The target is a predicted PIN-domain nuclease, a potential toxin-antitoxin system component.

Target sequence: MILADENIHTHIVQFLRENGFEVVSITELNKGIKDEEVIQWALKNDYFLLTEDKDFGEWVFAHHVKDLSVLFLRYAFYEYEEIAEALVILLKSTQLKKPVFATLTPKKIRVRQL

Starting minibinder sequence: FREIEKMLKEYASFKSEEIREKLASFSIEELETLIKQLEAYFRYQLEQDSEVDIPEIGRVLREARQALRRKKAKEAQ

Predicted structure:
Amino acid sequence: MILADENIHTHIVQFLRENGFEVVSITELNKGIKDEEVIQWALKNDYFLLTEDKDFGEWVFAHHVKDLSVLFLRYAFYEYEEIAEALVILLKSTQLKKPVFATLTPKKIRVRQL
Amino acid sequence: FREIEKMLKEYASFKSEEIREKLASFSIEELETLIKQLEAYFRYQLEQDSEVDIPEIGRVLREARQALRRKKAKEAQ
């Protein structure tokens, strides 16, 4: 369901799981995976890629990887609890149709259908 | 969505505990209806190609879902 990119805060992964979402964490499984491999893993399994890295926006929009669904988080480190809540609110409140590029901050959510 | 917008504006000044107290008097049916309305309002805002303000909607949704969960647990006893 959700593929958590390297360096996603442990609280966020844990909070998603507590709220019934299945999360595969790259940090827990294997470190040092390149962006291209992360993309292939998400595409093969039809996962949402959860990331804080803006480079995945470039992959989707500039390199036309339009089948990749991304949950892009933008927050300050001390806002990890707020961004986790925002993420759960989005996932519980609407049925996101893949492929989608969602940008989340503690205050705002923007969803772009691809 | 006028009713939902009015509620959200009223609750914007409330702390989570105050929202919880307000929702504690709601029946299971009222809570289920409120949750569906809030979810529909959230989807509506996304469709308007606008950013959705999370603190306002999210606090009420969280408390409503928790209140519903608590009431259903009591009913099962």

All structures and binding outcomes described here are computed predictions, and none comes from an experiment.

## Glutamine at position 51

Glutamine in place of the binder's Glu51 is expected to leave binding about the same. On the binder's strand, the glutamate lies against the target's Lys108 and Arg110 and forms a salt bridge with the arginine. Glutamine keeps both neighbours and offers Arg110 a hydrogen bond instead, which suggests that a neutral polar group can stand in for the charge. The starting design is retained.

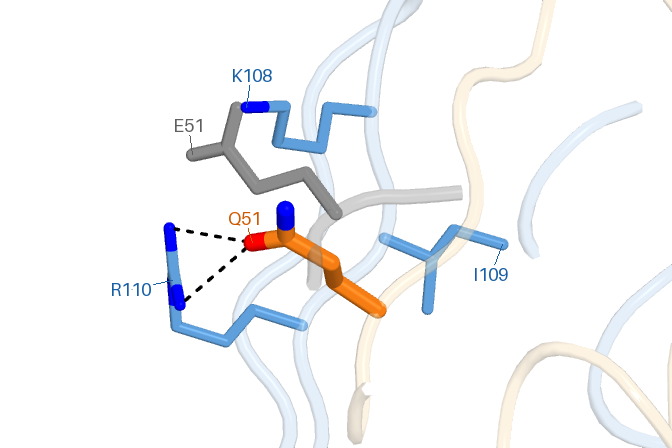
Glutamine in place of Glu51, with the old side chain gray, the new one orange, and the target's Lys108, Ile109 and Arg110 blue. These views use one predicted model apiece and draw its polar contacts as dashes; a bond that most other predictions lack is treated as absent in the text.

## Glutamine at position 65

The predicted affinity with glutamine in place of the binder's Arg65 roughly equals that of the starting design. The arginine, in the fourth helix, rests against the target's Lys92, whereas glutamine hardly reaches it. This contact between positively charged side chains seems to be worth little, and Arg65 stays.

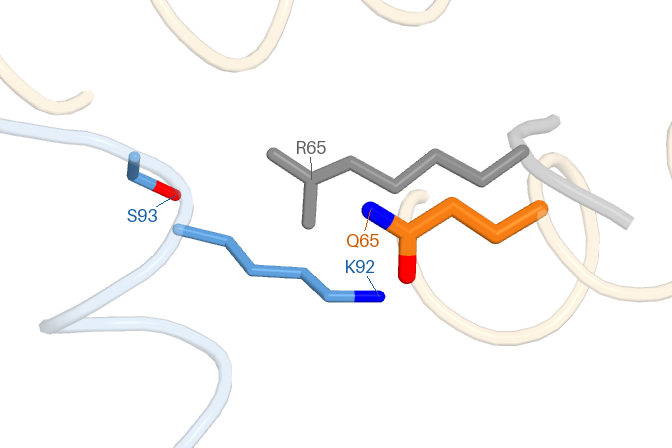
Glutamine in place of Arg65, with the target's Lys92 and Ser93.

## Arginine at position 6

Consider arginine in place of the binder's Lys6. Relative to the starting design, the computed affinity is essentially unchanged. The position lies in the first helix, and neither side chain makes lasting contact with the target, so exchanging one positive residue for another probably goes unfelt at the interface. The change is not kept.

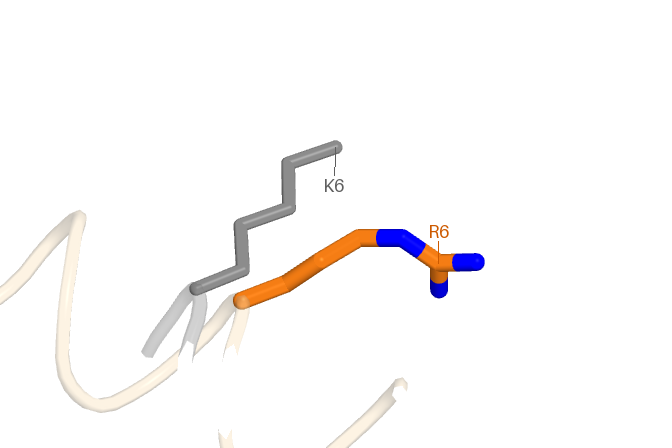
Arginine in place of Lys6, with no target residue near enough to be shown.

## Serine at position 42

A variant with serine in place of the binder's Phe42 is predicted to come out behind the starting design. From the third helix, the phenyl ring touches the target's Leu90, Ser93, Thr94 and Ile109, spanning a partly hydrophobic patch between a helix and a strand. With serine, the binder cannot be placed reliably on the target, so its new contacts are unknown. A small polar side chain plausibly leaves this patch poorly covered. Phe42 stays.

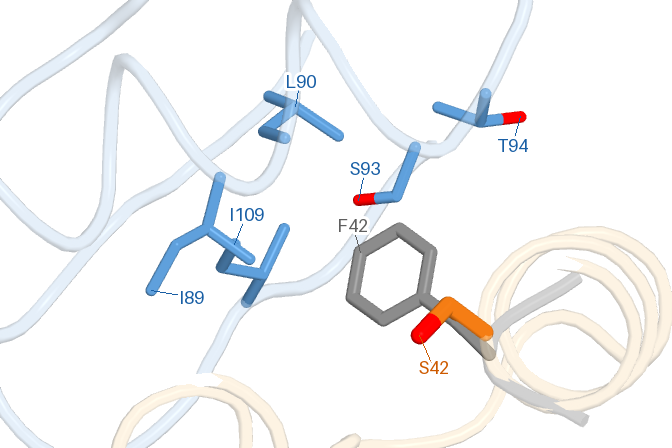
Serine in place of Phe42, with the target's Ile89, Leu90, Ser93, Thr94 and Ile109.

## Tyrosine at position 39

The prediction is that tyrosine in place of the binder's Glu39 strengthens binding. In the third helix, the glutamate touches only the target's Ser93, while tyrosine lies against Lys92 as well. Elsewhere, the binder's Asp53 meets the target's Lys108, and its Leu61 meets the target's Ile89. In exchange, the binder's Arg43 loses its hydrogen bond to the Ser93 backbone, and its Arg65 leaves Lys92. Broader packing along the target helix may outweigh these losses. This variant becomes the best design so far.

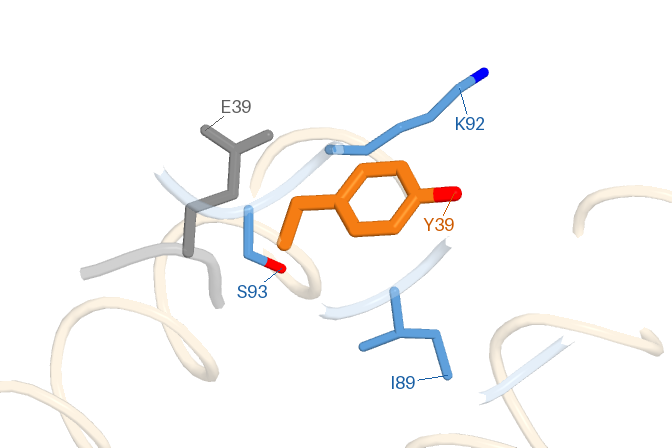
Tyrosine in place of Glu39, with the target's Ile89, Lys92 and Ser93.

## Tyrosine at position 51

The modelled affinity with tyrosine in place of the binder's Glu51 trails that of the best design so far. Tyrosine still lies against the target's Lys108 and Arg110 and forms a hydrogen bond to the lysine, while the binder's Arg43 regains its bond to the target's Ser93 backbone. The salt bridge to Arg110, however, disappears. Since glutamine is tolerated here, charge alone is an unlikely explanation; the ring's bulk or the lack of any polar link to Arg110 may matter more. Glu51 stays.

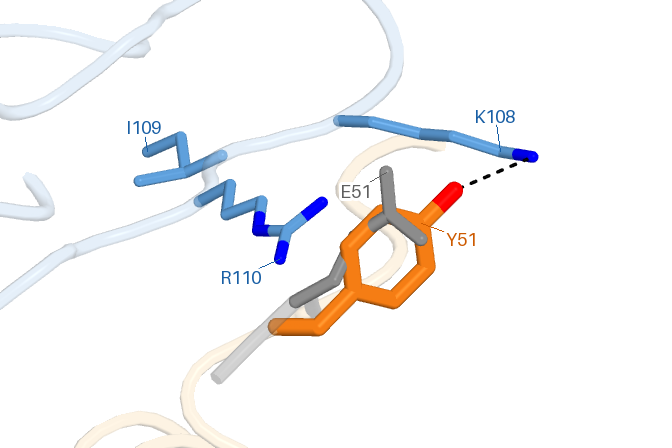
Tyrosine in place of Glu51, with the target's Lys108, Ile109 and Arg110.

## Tyrosine at position 42

Consider tyrosine in place of the binder's Phe42. Relative to the best design so far, the predicted affinity is greatly lowered. Phenylalanine at this stage sits among the target's Ile89, Leu90, Ser93 and Ile109, and the tyrosine variant yields no trustworthy bound arrangement. The only chemical difference is a hydroxyl group, which may lack room or a hydrogen-bonding partner in these largely nonpolar surroundings. The change is discarded.

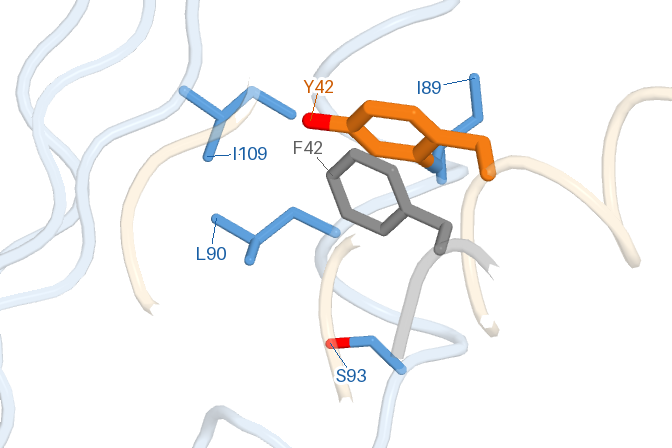
Tyrosine in place of Phe42, with the target's Ile89, Leu90, Ser93 and Ile109.

## Glutamate at position 62

With glutamate in place of its Arg62, the binder is expected to fall behind the best design so far. The arginine reaches from the fourth helix to form a salt bridge with the target's Glu85. Glutamate puts a negative charge beside that same carboxylate, and the turn from attraction to repulsion is the likely cost. Arg62 is retained.

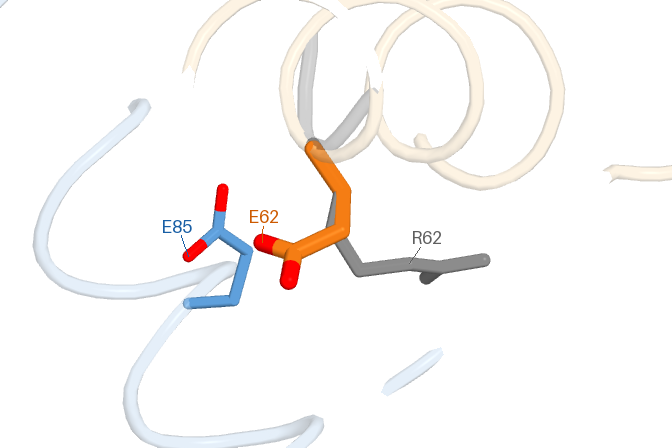
Glutamate in place of Arg62, with the target's Glu85.

## Valine at position 58

Valine in place of the binder's Gly58 is predicted to strengthen binding. The glycine, in the fourth helix, only grazes the target's Ile89, whereas valine has a side chain to rest against the target's Glu85. The binder's Ile54 also gains contact with the target's Pro106, and its Arg62 forms salt bridges with the target's Glu81 and Glu82. The benefit may come both from filling a gap and from settling the helix against this acidic patch. Val58 is carried forward.

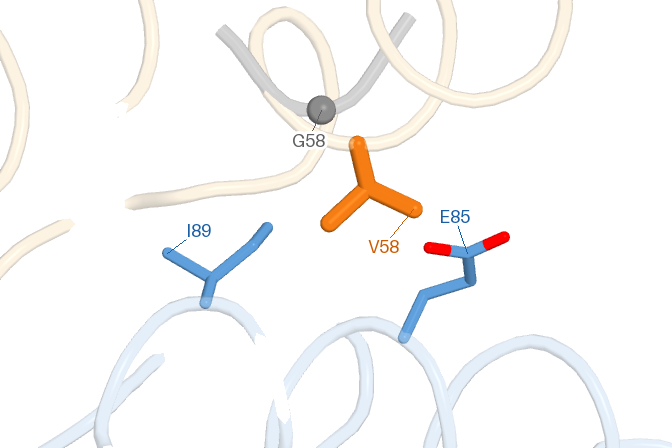
Valine in place of Gly58, with the target's Glu85 and Ile89.

## Lysine at position 55

The computed affinity with lysine in place of the binder's Pro55 exceeds that of the best design so far. Both residues, at the start of the fourth helix, lie against the target's Lys107, and lysine brings a like charge close to it. These contacts do not explain the gain. One possibility is that removing the proline ring frees the backbone and provides an amide hydrogen, although no new hydrogen bond appears in this variant. Lys55 is kept.

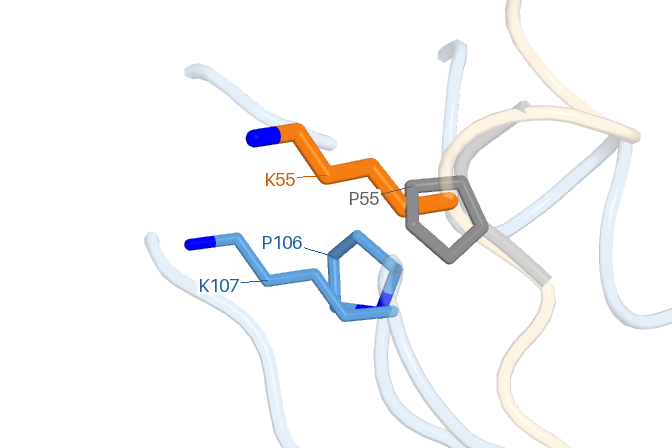
Lysine in place of Pro55, with the target's Pro106 and Lys107.

## Arginine at position 39

Consider arginine in place of the binder's Tyr39. Against the best design so far, the predicted affinity is neither clearly raised nor lowered. Tyrosine now touches the target's Ile89 and Lys92, with a backbone hydrogen bond to Ser93. Arginine lies along Lys92 and Ser93, despite sharing the lysine's charge. Both side chains reach Lys92, as the original glutamate does not, so reach may count for more here than aromatic character. Tyr39 stays.

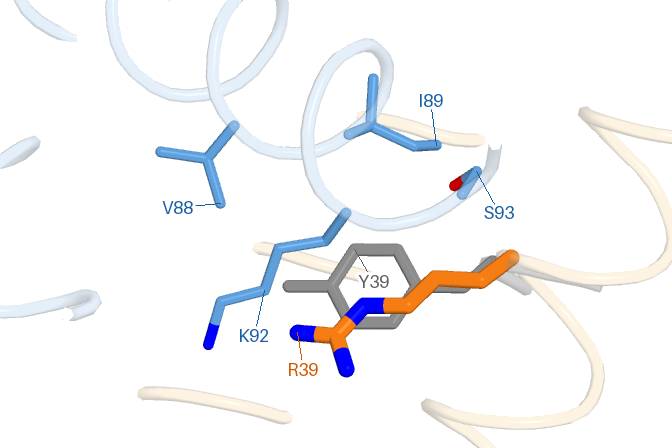
Arginine in place of Tyr39, with the target's Val88, Ile89, Lys92 and Ser93.

## Valine at position 54

A variant with valine in place of the binder's Ile54 is predicted to come out ahead of the best design so far. This loop residue keeps its main-chain hydrogen bond with the target's Lys107 and its packing against Lys107, Lys108 and Ile109, but gives up the target's Ala86 and Pro106. The binder's Val58 takes over contact with Ala86, and its Lys55 now pairs with the backbone of Lys107. The smaller side chain seems to let the two backbones fit together better. Val54 is carried forward.

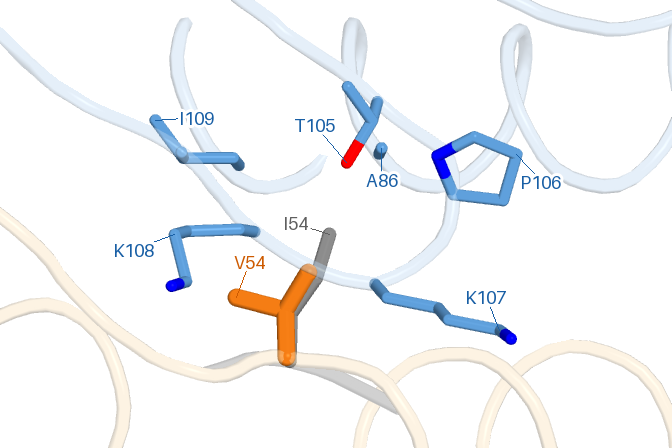
Valine in place of Ile54, with the target's Ala86 and the stretch from Thr105 to Ile109.

## Valine at position 53

The expectation is that valine in place of the binder's Asp53 leaves binding much as it is. Although this position belongs to the binder's strand, either side chain only brushes the target's Lys107 and Lys108. Neither the charge of aspartate nor the strand preference of valine appears to offer an advantage, and Asp53 remains.

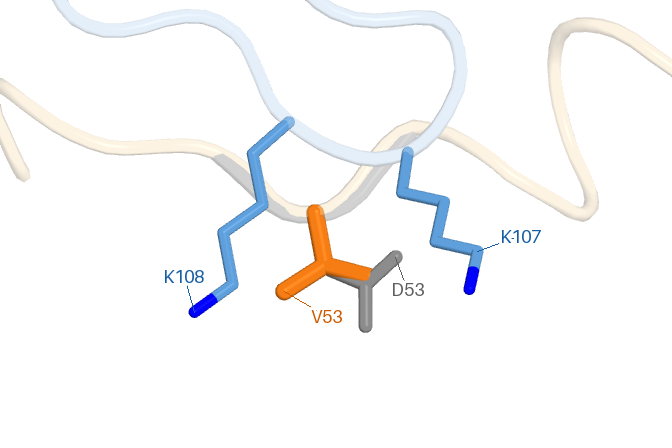
Valine in place of Asp53, with the target's Lys107 and Lys108.

## Phenylalanine at position 65

The predicted affinity with phenylalanine in place of the binder's Arg65 falls short of that of the best design so far. By now the arginine has new partners on the target: it rests on Phe15, donates a hydrogen bond to Asn19 and forms a salt bridge with Glu85. Phenylalanine makes no persistent contact, and a gained contact between the binder's Tyr39 and the target's Ser93 apparently does not compensate. The earlier tolerance of glutamine probably reflects a design in which the arginine touches only the target's Lys92. Arg65 stays.

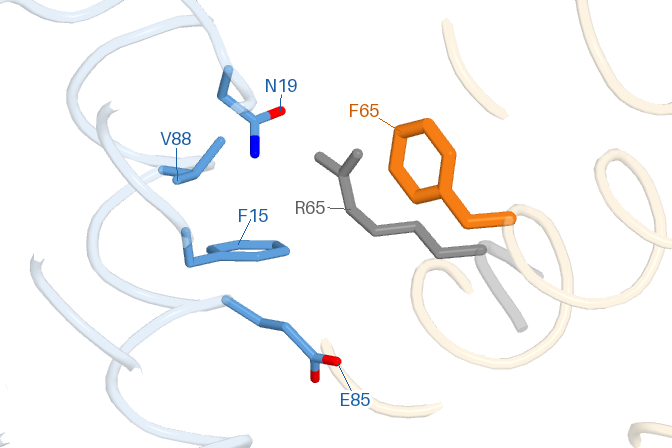
Phenylalanine in place of Arg65, with the target's Phe15, Asn19, Glu85 and Val88.

## Arginine at 25 and phenylalanine at 46

Consider arginine in place of the binder's Ser25 together with phenylalanine in place of its Leu46. Relative to the best design so far, the modelled affinity is raised. Position 25, in the second helix, has no stable contact with the target before or after. In the third helix, leucine touches only the target's Val111, while phenylalanine extends to Thr94 and Leu96 too. The binder's Ser50 gains a hydrogen bond to the Val111 backbone, although its Arg62 stops packing against the target's Glu85 and its Arg65 loses the bond to the target's Asn19.

Wider nonpolar coverage by the ring is a plausible explanation, but neither change is examined alone, so the credit belongs to the pair. Both are carried forward.

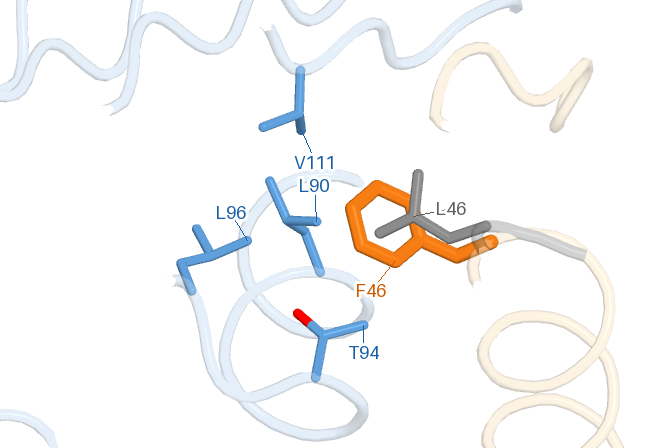
Phenylalanine in place of Leu46, with the target's Leu90, Thr94, Leu96 and Val111.

## Valine at 42 and leucine at 54

With valine in place of its Phe42 and leucine in place of its Val54, the binder is expected to come out behind the best design so far. Val42 touches the target's Ile89 and Ser93 but lacks the ring's contacts with Leu90, Thr94 and Ile109. The binder's Phe46 takes up Leu90 and Ile109 and leaves the target's Leu96. Leu54 keeps the backbone bond to the target's Lys107 and trades contact with Lys108 for Ala86, while the binder's Val58 gains the target's Glu85.

The binder also loses the hydrogen bonds from its Ser50 and Lys55 to the target backbone at Val111 and Lys107. Looser pairing along this strand may be the cost, though this variant cannot assign it to either change. Neither is kept.

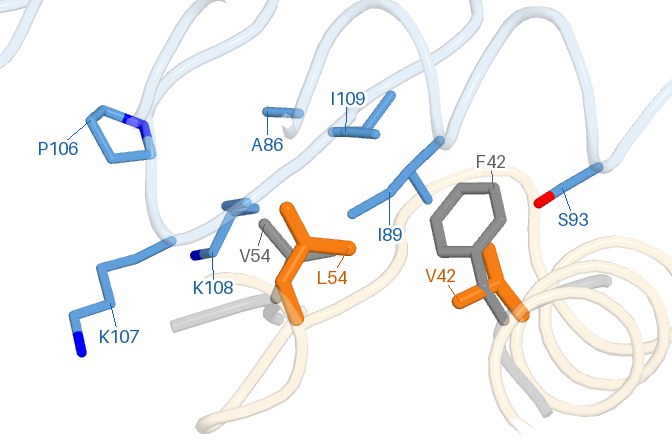
Valine in place of Phe42 and leucine in place of Val54, with the target's Ala86, Ile89, Ser93 and Pro106 to Ile109.

## Alanine at position 61

Alanine in place of the binder's Leu61 is predicted to leave binding roughly unchanged. From the fourth helix, leucine touches the target's Glu85 and Ile89, and alanine keeps only Glu85. The binder's Val58 gains packing against that glutamate as its Arg65 loses it. The bulk of leucine thus seems dispensable, but removing it brings no clear gain, and Leu61 stays.

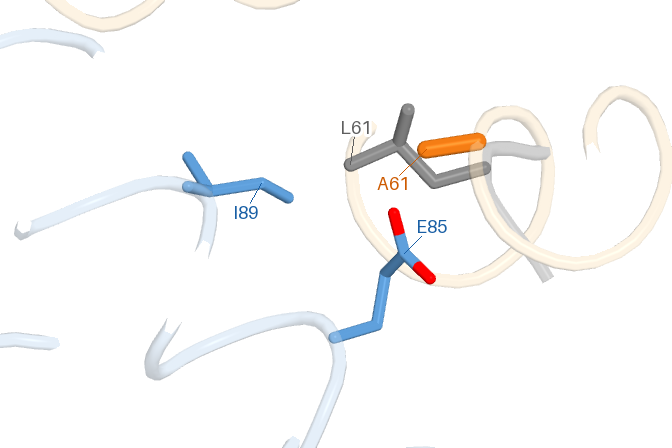
Alanine in place of Leu61, with the target's Glu85 and Ile89.

## Valine at 42 and alanine at 61

The computed affinity with valine in place of the binder's Phe42 and alanine in place of its Leu61 about equals that of the best design so far. Val42 again touches the target's Ile89 and Ser93, while the binder's Ala61 and Val58 lie against the target's Glu85. The binder's Phe46 shifts from the target's Thr94 and Leu96 to Leu90 and Ile109, and its Ser50 loses the bond to the target's Val111.

A smaller nonpolar residue may be tolerable at position 42 because Phe46 covers the vacated surface. The result also points to Leu54 as the likelier liability in the earlier pairing, without isolating it. Neither change is adopted.

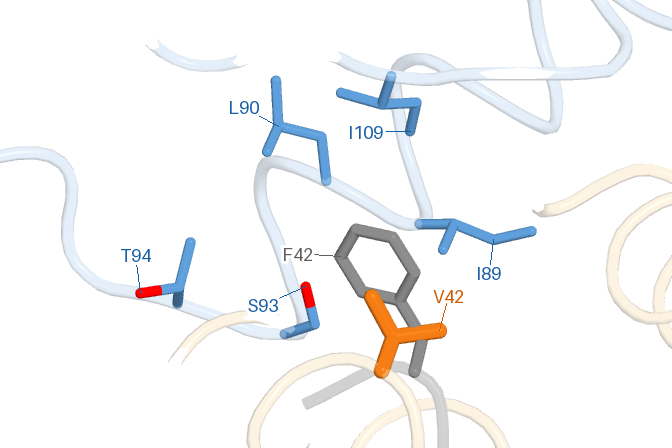
Valine in place of Phe42, with the target's Ile89, Leu90, Ser93, Thr94 and Ile109.

## The resulting design and what the target favors

The best design overall carries Arg25, Tyr39, Phe46, Val54, Lys55 and Val58. It is predicted to bind far better than the starting design, and its interface is modelled with confidence.

Final sequence: FREIEKMLKEYASFKSEEIREKLARFSIEELETLIKQLYAYFRYQFEQDSEVDVKEIVRVLREARQALRRKKAKEAQ

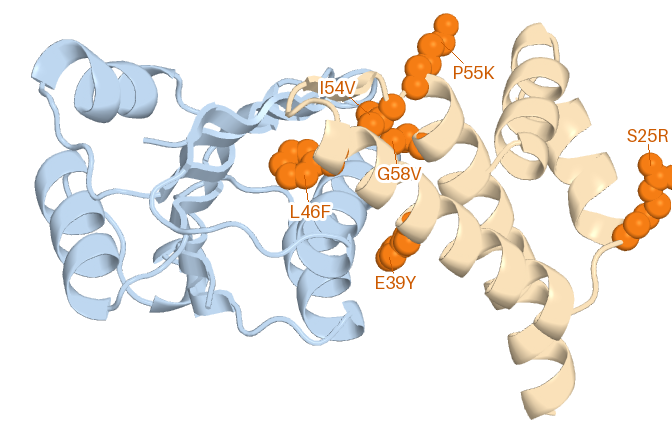
The whole final complex, with the target pale blue, the binder pale orange and the side chains that differ from the start as orange spheres.

The predictions favor nonpolar cover over the target's Ile89, Leu90, Leu96, Ile109 and Val111, supplied here by the binder's Phe42 and Phe46. Serine and especially tyrosine are disfavored at position 42, while valine is tolerated alongside Phe46 and Ala61. At binder position 39, a long side chain that reaches the target's Lys92 appears to suit, whether tyrosine or arginine.

They also favor backbone pairing of binder residues 50, 52, 54 and 55 with the target's Val111, Ile109 and Lys107. Compact valine does best at binder position 54, lysine is preferred to proline at 55, and glutamate or glutamine is preferred to tyrosine at 51.

Facing the target's acidic Glu81, Glu82 and Glu85, the predictions favor valine over glycine at binder position 58 and arginines at 62 and 65. A negative charge at 62 is best avoided, as is phenylalanine at 65 once the arginine there has found polar partners.